# Nanobody substitutions against a bacterial STAS domain

The surface this nanobody covers, on a bacterial STAS domain-containing protein, has two neighbouring parts: a pair of strands joined by a turn near the N-terminus, and a loop flanked by short helical segments.

Target sequence: MPVTSTVSANGKDITIKITGRFDFAVQNEFRDCYHGIDPDDGASFTIDMNKASYMDSSALGMLLMMREHLGGNSANITISNSSADISNILTVANFQSLFKIA

Starting nanobody: QVQLQESGGGLVQPGSSLRLSCAASGFTFDEYNMHWVRQAPGKGPEWVSIIMANGSATNYATSVKGRFSISRDNPSKTLYLQMNSLRPEDSAVYYCARARRGGSSDPDDPDYDYRGQGTQVTVSS

Modelled complex:
Amino acid sequence: MPVTSTVSANGKDITIKITGRFDFAVQNEFRDCYHGIDPDDGASFTIDMNKASYMDSSALGMLLMMREHLGGNSANITISNSSADISNILTVANFQSLFKIA
Amino acid sequence: QVQLQESGGGLVQPGSSLRLSCAASGFTFDEYNMHWVRQAPGKGPEWVSIIMANGSATNYATSVKGRFSISRDNPSKTLYLQMNSLRPEDSAVYYCARARRGGSSDPDDPDYDYRGQGTQVTVSS
């Protein structure tokens, strides 16, 4: 499964795990992980890149759409376990100003 | 008036499977996360599983992970629990429960505001 998610027992901590390529091919699967979640519920999201092997500019756009859906500046989104290559892509795009990078 | 009605319990032998259902009414079912909770005689309630309102994510207590599967059908306002490889220690009254909006900040605290009357599951040789 290229995109999967789990939730904590209190329903507020969602982890989205990316496996393999994070590009436009998984757009619908990625959107389904956060679509329909009310941003006023105070949920936090972690995008776990531990098994992600590739990310491109379409994935950057998908991350920005997620952030806007969840409330823009009030969205609580962490990107974790990025490879060096993916981390460089995020840094060049200045995503550390928009997302928590761990 | 929120109503939750569990069904599908029974008396079964170890290793058997059962599928529990929970019919929901009186609220917008597809806007709420849902839980299963169980309570054995003489014990406090034990959280079993959660499913997100849109069905996108689930989680389970370690005691049932790999054996139980939570699902929901939002058009029919029904929650399910498929229980496989049942053990005597799974014997309990099983309740479906509606997650409280704005509830606990503790990730391990399954905060809910309503539950049904329950359905009895008894696993006995």

Nothing here has been assayed; every structure and every effect on binding is a model's prediction. Numbering is sequential along each chain and follows no antibody scheme. Each trial alters the baseline, meaning the best design so far, and all substitutions are in the binder.

## Around the strands and their turn

What is the expected affinity change for p.His35Tyr with p.Gly102Glu? A large decrease. Binder His35 in CDR1 only grazes target Ala9, as Gly102 in CDR3 does target Lys12. The variant cannot be placed reliably on the target. Larger side chains may lack room here, though neither can be blamed alone.

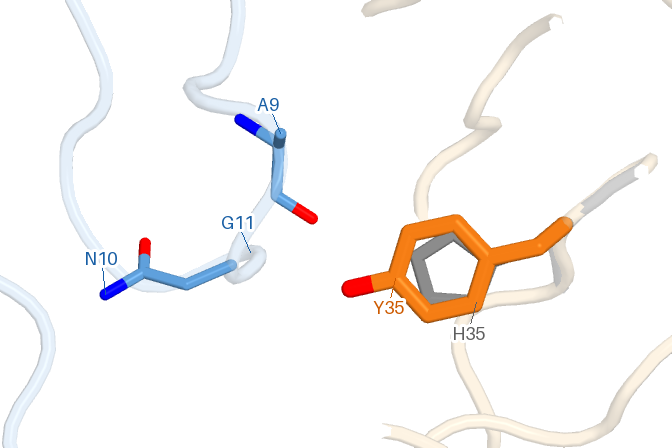
Binder p.His35Tyr near target Ala9, Asn10 and Gly11, with the old side chain gray, the new one orange and target residues blue. Each close-up shows one of several predicted models, with close polar atoms joined by dashes; the text follows the consensus of the predictions, so the two can differ.

Will p.Ala57Tyr with p.Asp108Met let the binder engage more strongly? No, far less strongly, by prediction. Binder Ala57 in CDR2 lies against target Ser5, Thr6 and Val7, while binder Asp108 hardly reaches target Ala9. No dependable binding arrangement emerges, plausibly because a tyrosine ring cannot fit where a methyl group meets the strand.

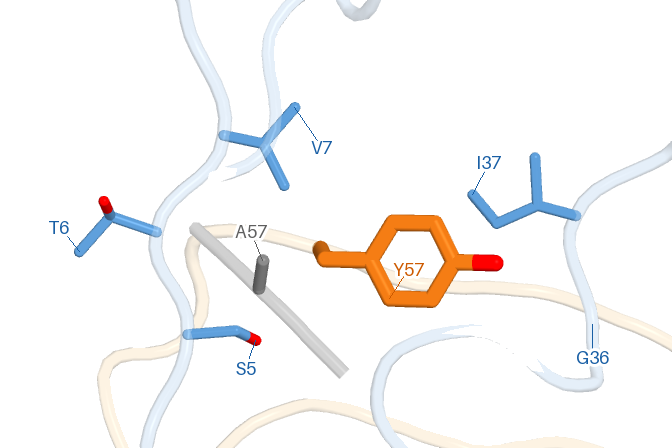
Binder p.Ala57Tyr with target Ser5, Thr6 and Val7.

If we introduce p.Arg101Asn and p.Pro107Phe, should the binder improve? No, expect a steep decline. In CDR3, Arg101 forms salt bridges with target Asp38 and Asp41, and Pro107 hydrogen-bonds backbone to backbone with target Ala9 and Asn10. The variant's placement is uncertain. Losing the positive charge beside those aspartates is a reasonable suspect.

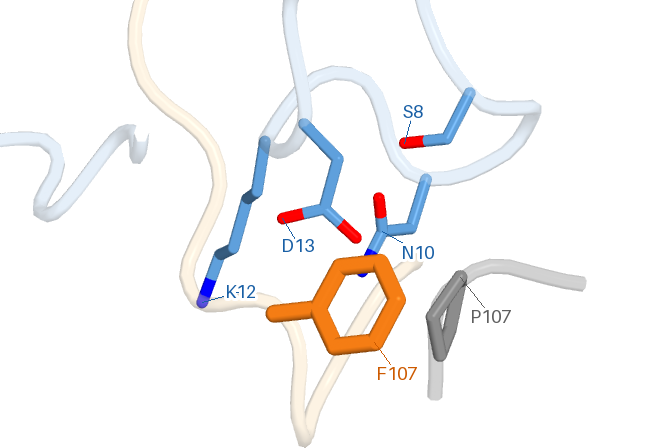
Binder p.Pro107Phe with target Ser8, Asn10, Lys12 and Asp13.

What effect should p.Thr58Met with p.Pro110Tyr have? Binding is expected to diminish greatly. Binder Thr58 skims the target strand from Ser5 to Val7, and binder Pro110 skims target Ala9. The variant finds no convincing fit, a loss that such light contacts do not explain.

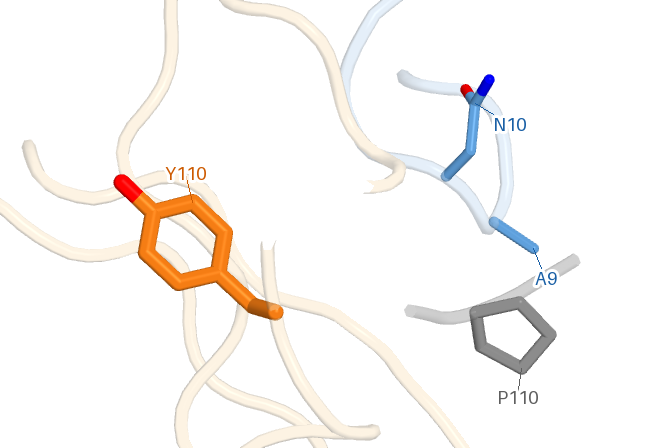
Binder p.Pro110Tyr with target Ala9 and Asn10.

Does p.Ile50Phe with p.Asp109Arg strengthen the binder's hold? No, predicted binding gets much weaker, so the starting design remains the baseline. Binder Ile50 rests on target Ala9, while binder Asp109 only brushes target Ala9 and Asn10. The variant has no trustworthy position; a rigid ring crowding the turn, the charge reversal, or both could be responsible.

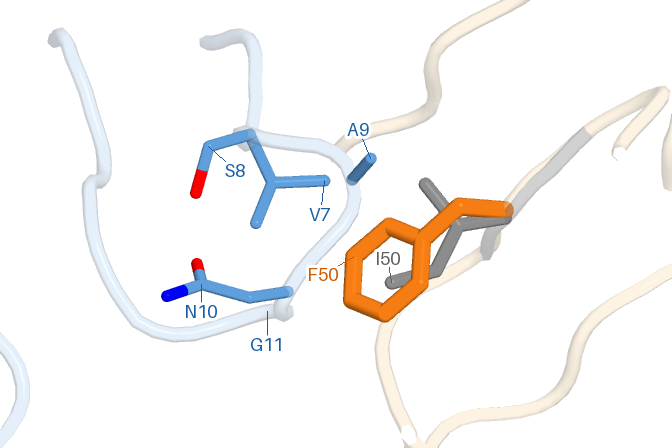
Binder p.Ile50Phe with the target segment from Val7 to Gly11.

## The hydrophobic patch and its surroundings

Do p.Met52Leu and p.Asp109Gln make a weaker or a stronger binder? A stronger one, the model predicts, and both enter the baseline. Like methionine, binder Leu52 nestles against target Val7, Ile14 and Ile37, whereas Gln109 makes no lasting contact. Binder Asn54 gains packing against target Ile37, and binder Arg101 against target Asp38. Backbone hydrogen bonds from binder Ser104 to target Asn10 and binder Pro107 to target Ala9 disappear. Leucine may fill the patch with less flexibility to surrender, but the credit belongs to the pair.

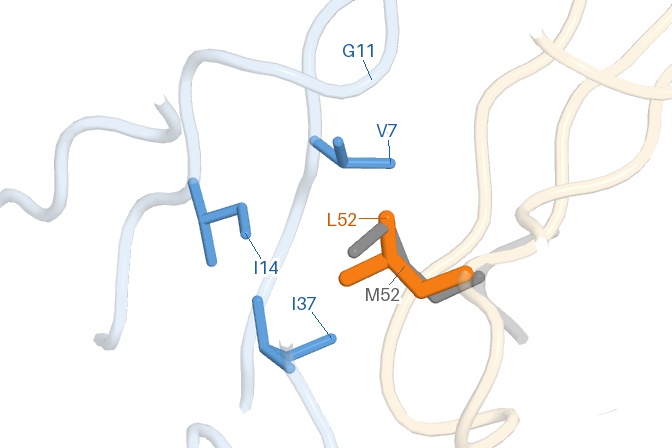
Binder p.Met52Leu with target Val7, Ile14 and Ile37.

How is affinity expected to change with p.Leu52Phe and p.Ser105Met? It falls sharply. Binder Leu52 occupies the hydrophobic patch, and binder Ser105 just reaches target Lys12. The variant cannot be positioned with confidence. Phenylalanine is also hydrophobic, so its size or shape may be the difficulty.

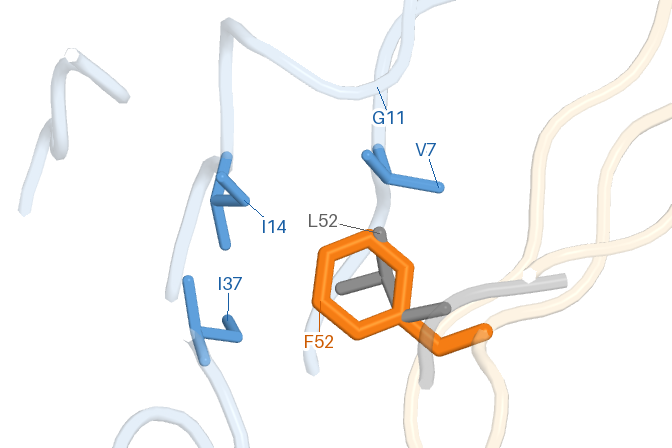
Binder p.Leu52Phe with target Val7, Ile14 and Ile37.

Will p.Ser56Thr with p.Pro107Ser tighten engagement? No, modelled binding is about as strong, and neither is kept. Binder Thr56 retains serine's backbone hydrogen bond to target Ser5. Binder Ser107 gains one to target Asn10, where proline has no persistent contact. Binder Pro110 settles onto target Ala9, but the packing recently gained by binder Asn54 and Arg101 is lost, perhaps cancelling any benefit.

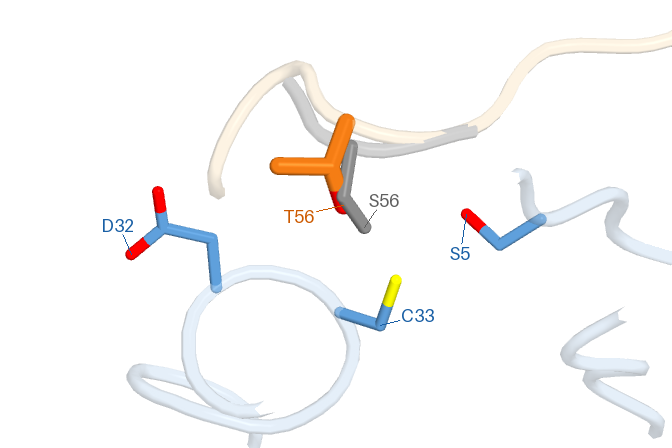
Binder p.Ser56Thr with target Ser5, Asp32 and Cys33.

Should we expect improvement from p.Leu52Val with p.Arg101Tyr? No, expect a severe decline. The binder sits differently: its Val52 meets target Gly61, Leu64 and Met65, and its Tyr101 meets target Phe24. A shorter side chain at the hydrophobic patch and no salt bridge to target Asp38 may together leave too little to hold the original site.

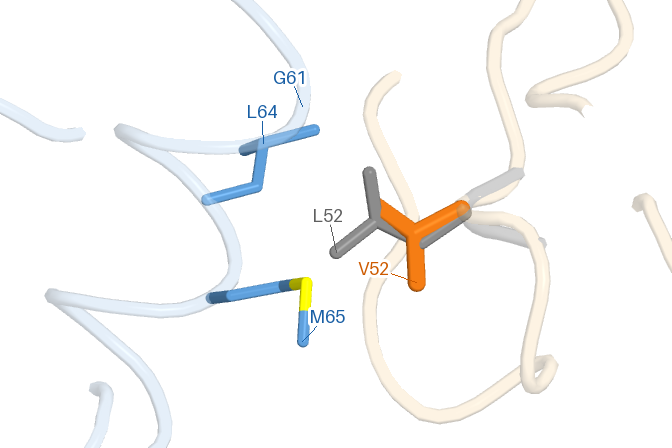
Binder p.Leu52Val with target Gly61, Leu64 and Met65.

What is the expected effect of p.Glu31Lys with p.Pro107Tyr? Predicted binding is greatly enhanced, and both join the baseline. Binder position 31 has no stable target contact before or after. Binder Tyr107 adds a backbone hydrogen bond to target Asn10, yet serine makes such a bond without an overall gain, so contacts alone do not explain the result. Lysine might suit the acidic target surface at a distance, but neither substitution is tested alone.

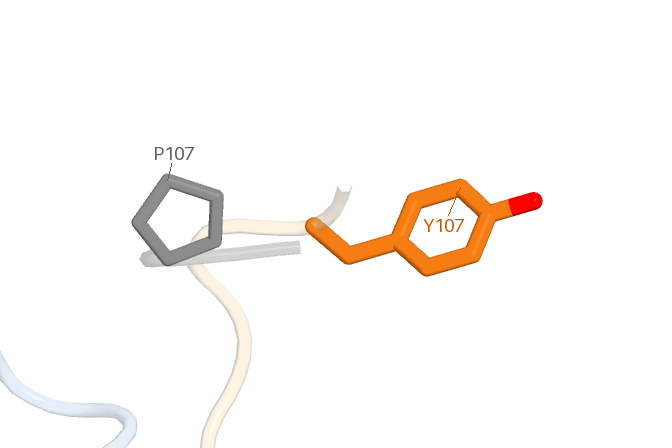
Binder p.Pro107Tyr, with no target residue near enough to be drawn.

Does p.Ile50Val with p.Asn59Val strengthen the hold? No, computed binding is far weaker. In the baseline, binder Ile50 covers target Ala9, and binder Asn59 lies against target Val7 and hydrogen-bonds to its backbone. No reliable complex emerges for the variant. Valine shortens the first side chain and cannot make the second's hydrogen bond; either loss could matter.

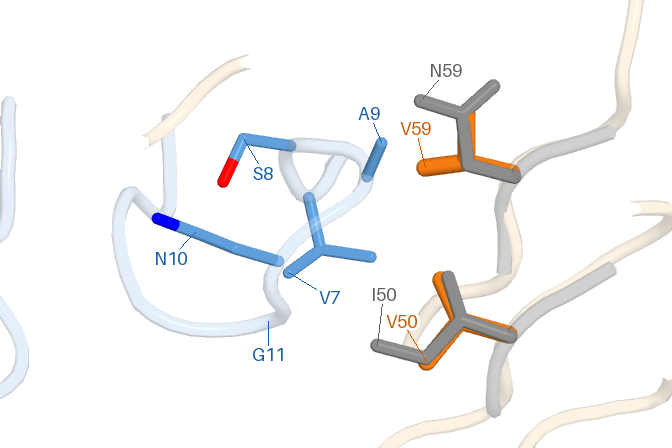
Binder p.Ile50Val and p.Asn59Val with target Val7, Ser8 and Ala9.

## The helical segments and acidic edge

Would p.Ser56Phe with p.Asp108Ile leave the binder weaker or stronger? Roughly equivalent in the prediction, so the baseline stands. Binder Phe56 trades the backbone hydrogen bond to target Ser5 for packing against target Asp32. Binder Ile108 removes a negative charge near target Asp13 and lightly touches target Ala9 and Asn10, while binder Ser105 comes against target Lys12. These changes may be small or may offset each other.

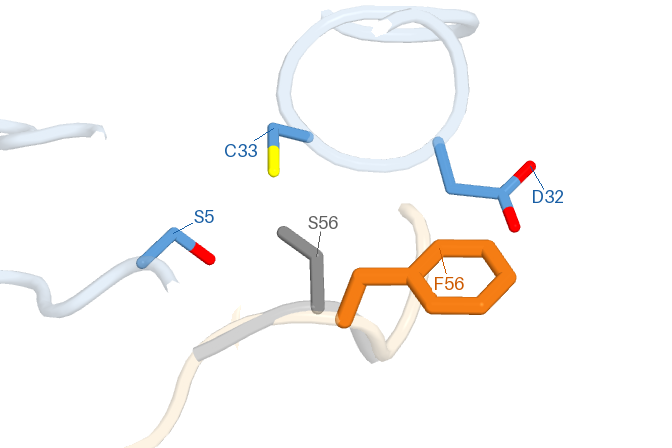
Binder p.Ser56Phe with target Ser5, Asp32 and Cys33.

What affinity change is expected from p.Asn54Gly with p.Gln109Asp? A large drop. Binder Asn54 hydrogen-bonds to the backbone of target Asp32 and His35 and leans on target Ile37; glycine keeps none of this. Binder Gly102 also loses its backbone hydrogen bond to target Asp41. Binder residue 109 merely grazes target Asn10 either way, making the missing asparagine the likelier cause.

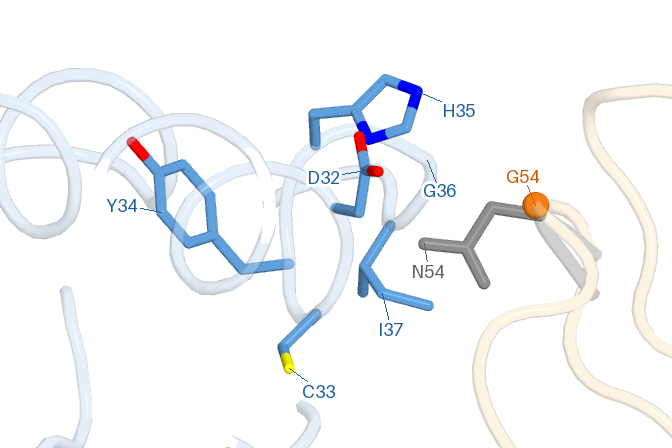
Binder p.Asn54Gly with target Asp32, His35 and Ile37.

Will p.Arg101Lys with p.Asp108Pro make engagement stronger? No, it is predicted to stay about level, and neither is retained. Binder Arg101 lies against target Asp38 and Asp41, forming a salt bridge with the former, while lysine bridges to both. Binder Pro108 removes the like charge near target Asp13 and skims the turn, but binder Gly102 loses its bond to target Asp41. Either positive side chain seems workable at 101.

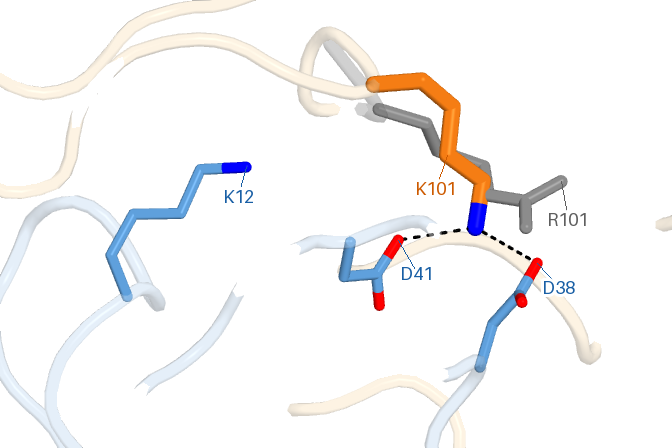
Binder p.Arg101Lys with target Lys12, Asp38 and Asp41.

If we make p.Asn54Arg and p.Arg101Gln, should binding improve? No, a major decline is expected. Binder Arg54 rests on target Gly36 without asparagine's hydrogen bonds, and binder Gln101 lets go of the aspartates. Binder Leu52 loses target Ile37, and binder Gly102 loses target Asp41. New contacts from binder Asp106 and Tyr107 to the target's turn apparently cannot compensate.

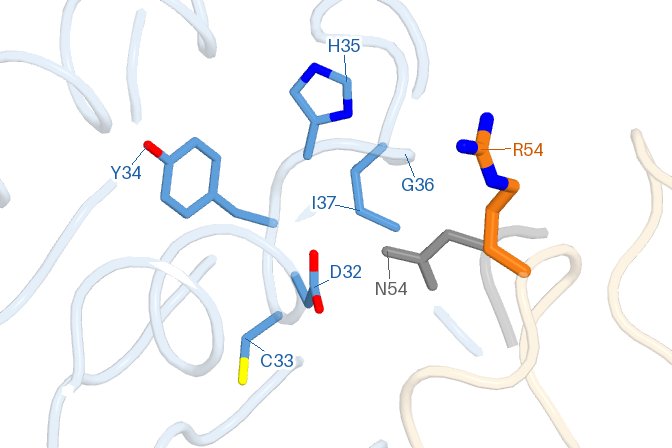
Binder p.Asn54Arg with target Asp32, His35, Gly36 and Ile37.

What should p.Ser56Thr with p.Gly102Ser do to binding? It is expected to diminish sharply. Binder Thr56 keeps the bond to target Ser5, but binder Ser102 loses glycine's backbone bond to target Asp41 and only brushes target Lys12. Because threonine appears tolerated in an earlier pairing, suspicion falls on position 102, where glycine may allow a backbone shape that other residues resist.

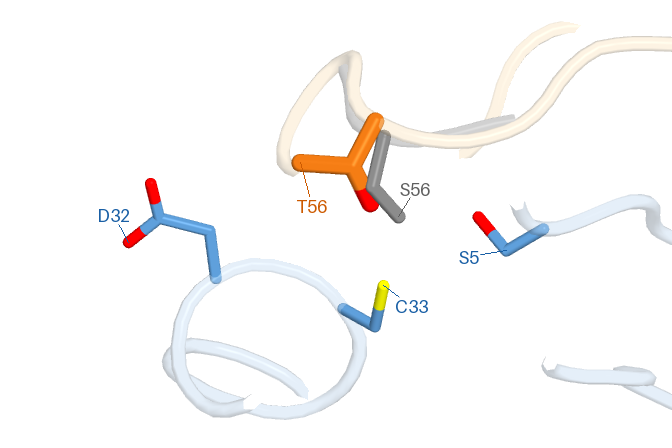
Binder p.Ser56Thr beside target Ser5, Asp32 and Cys33.

## The whole interface

The best design carries p.Glu31Lys, p.Met52Leu, p.Pro107Tyr and p.Asp109Gln. It ranks far above the start, and its interface is predicted with confidence.

Final nanobody: QVQLQESGGGLVQPGSSLRLSCAASGFTFDKYNMHWVRQAPGKGPEWVSIILANGSATNYATSVKGRFSISRDNPSKTLYLQMNSLRPEDSAVYYCARARRGGSSDYDQPDYDYRGQGTQVTVSS

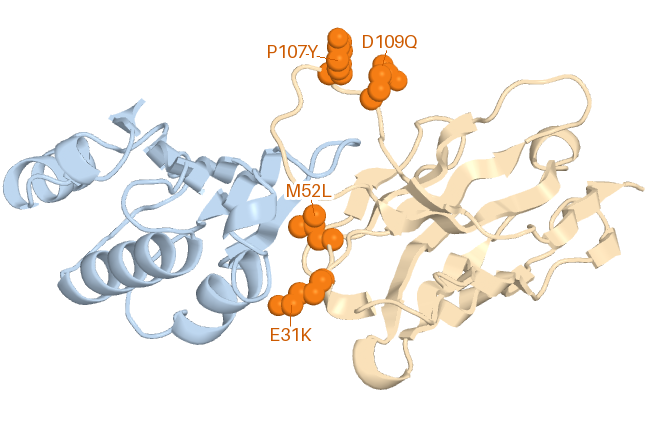
The final complex, with the target pale blue, the binder pale orange and side chains that differ from the start as orange spheres.

The predictions favor a CDR2 that fits closely: Leu52 on target Val7, Ile14 and Ile37, a small Ala57 against the strand, and Ile50 joining framework Trp47 on target Ala9. They also favor asparagines at binder positions 54 and 59, whose amides hydrogen-bond to the target backbone. In CDR3, they favor a positive side chain at 101 facing target Asp38 and Asp41, followed by glycine at 102. Binder Lys31 and Tyr107 are supported as a pair, as are Leu52 and Gln109, while positions 56 and 108 appear more permissive.

Since every trial pairs its substitutions, the cautions are inferences: avoid aromatic bulk at binder positions 50, 52 and 57, shortening 50 or 52 to valine, removing either asparagine, neutralizing 101, or adding a side chain at 102.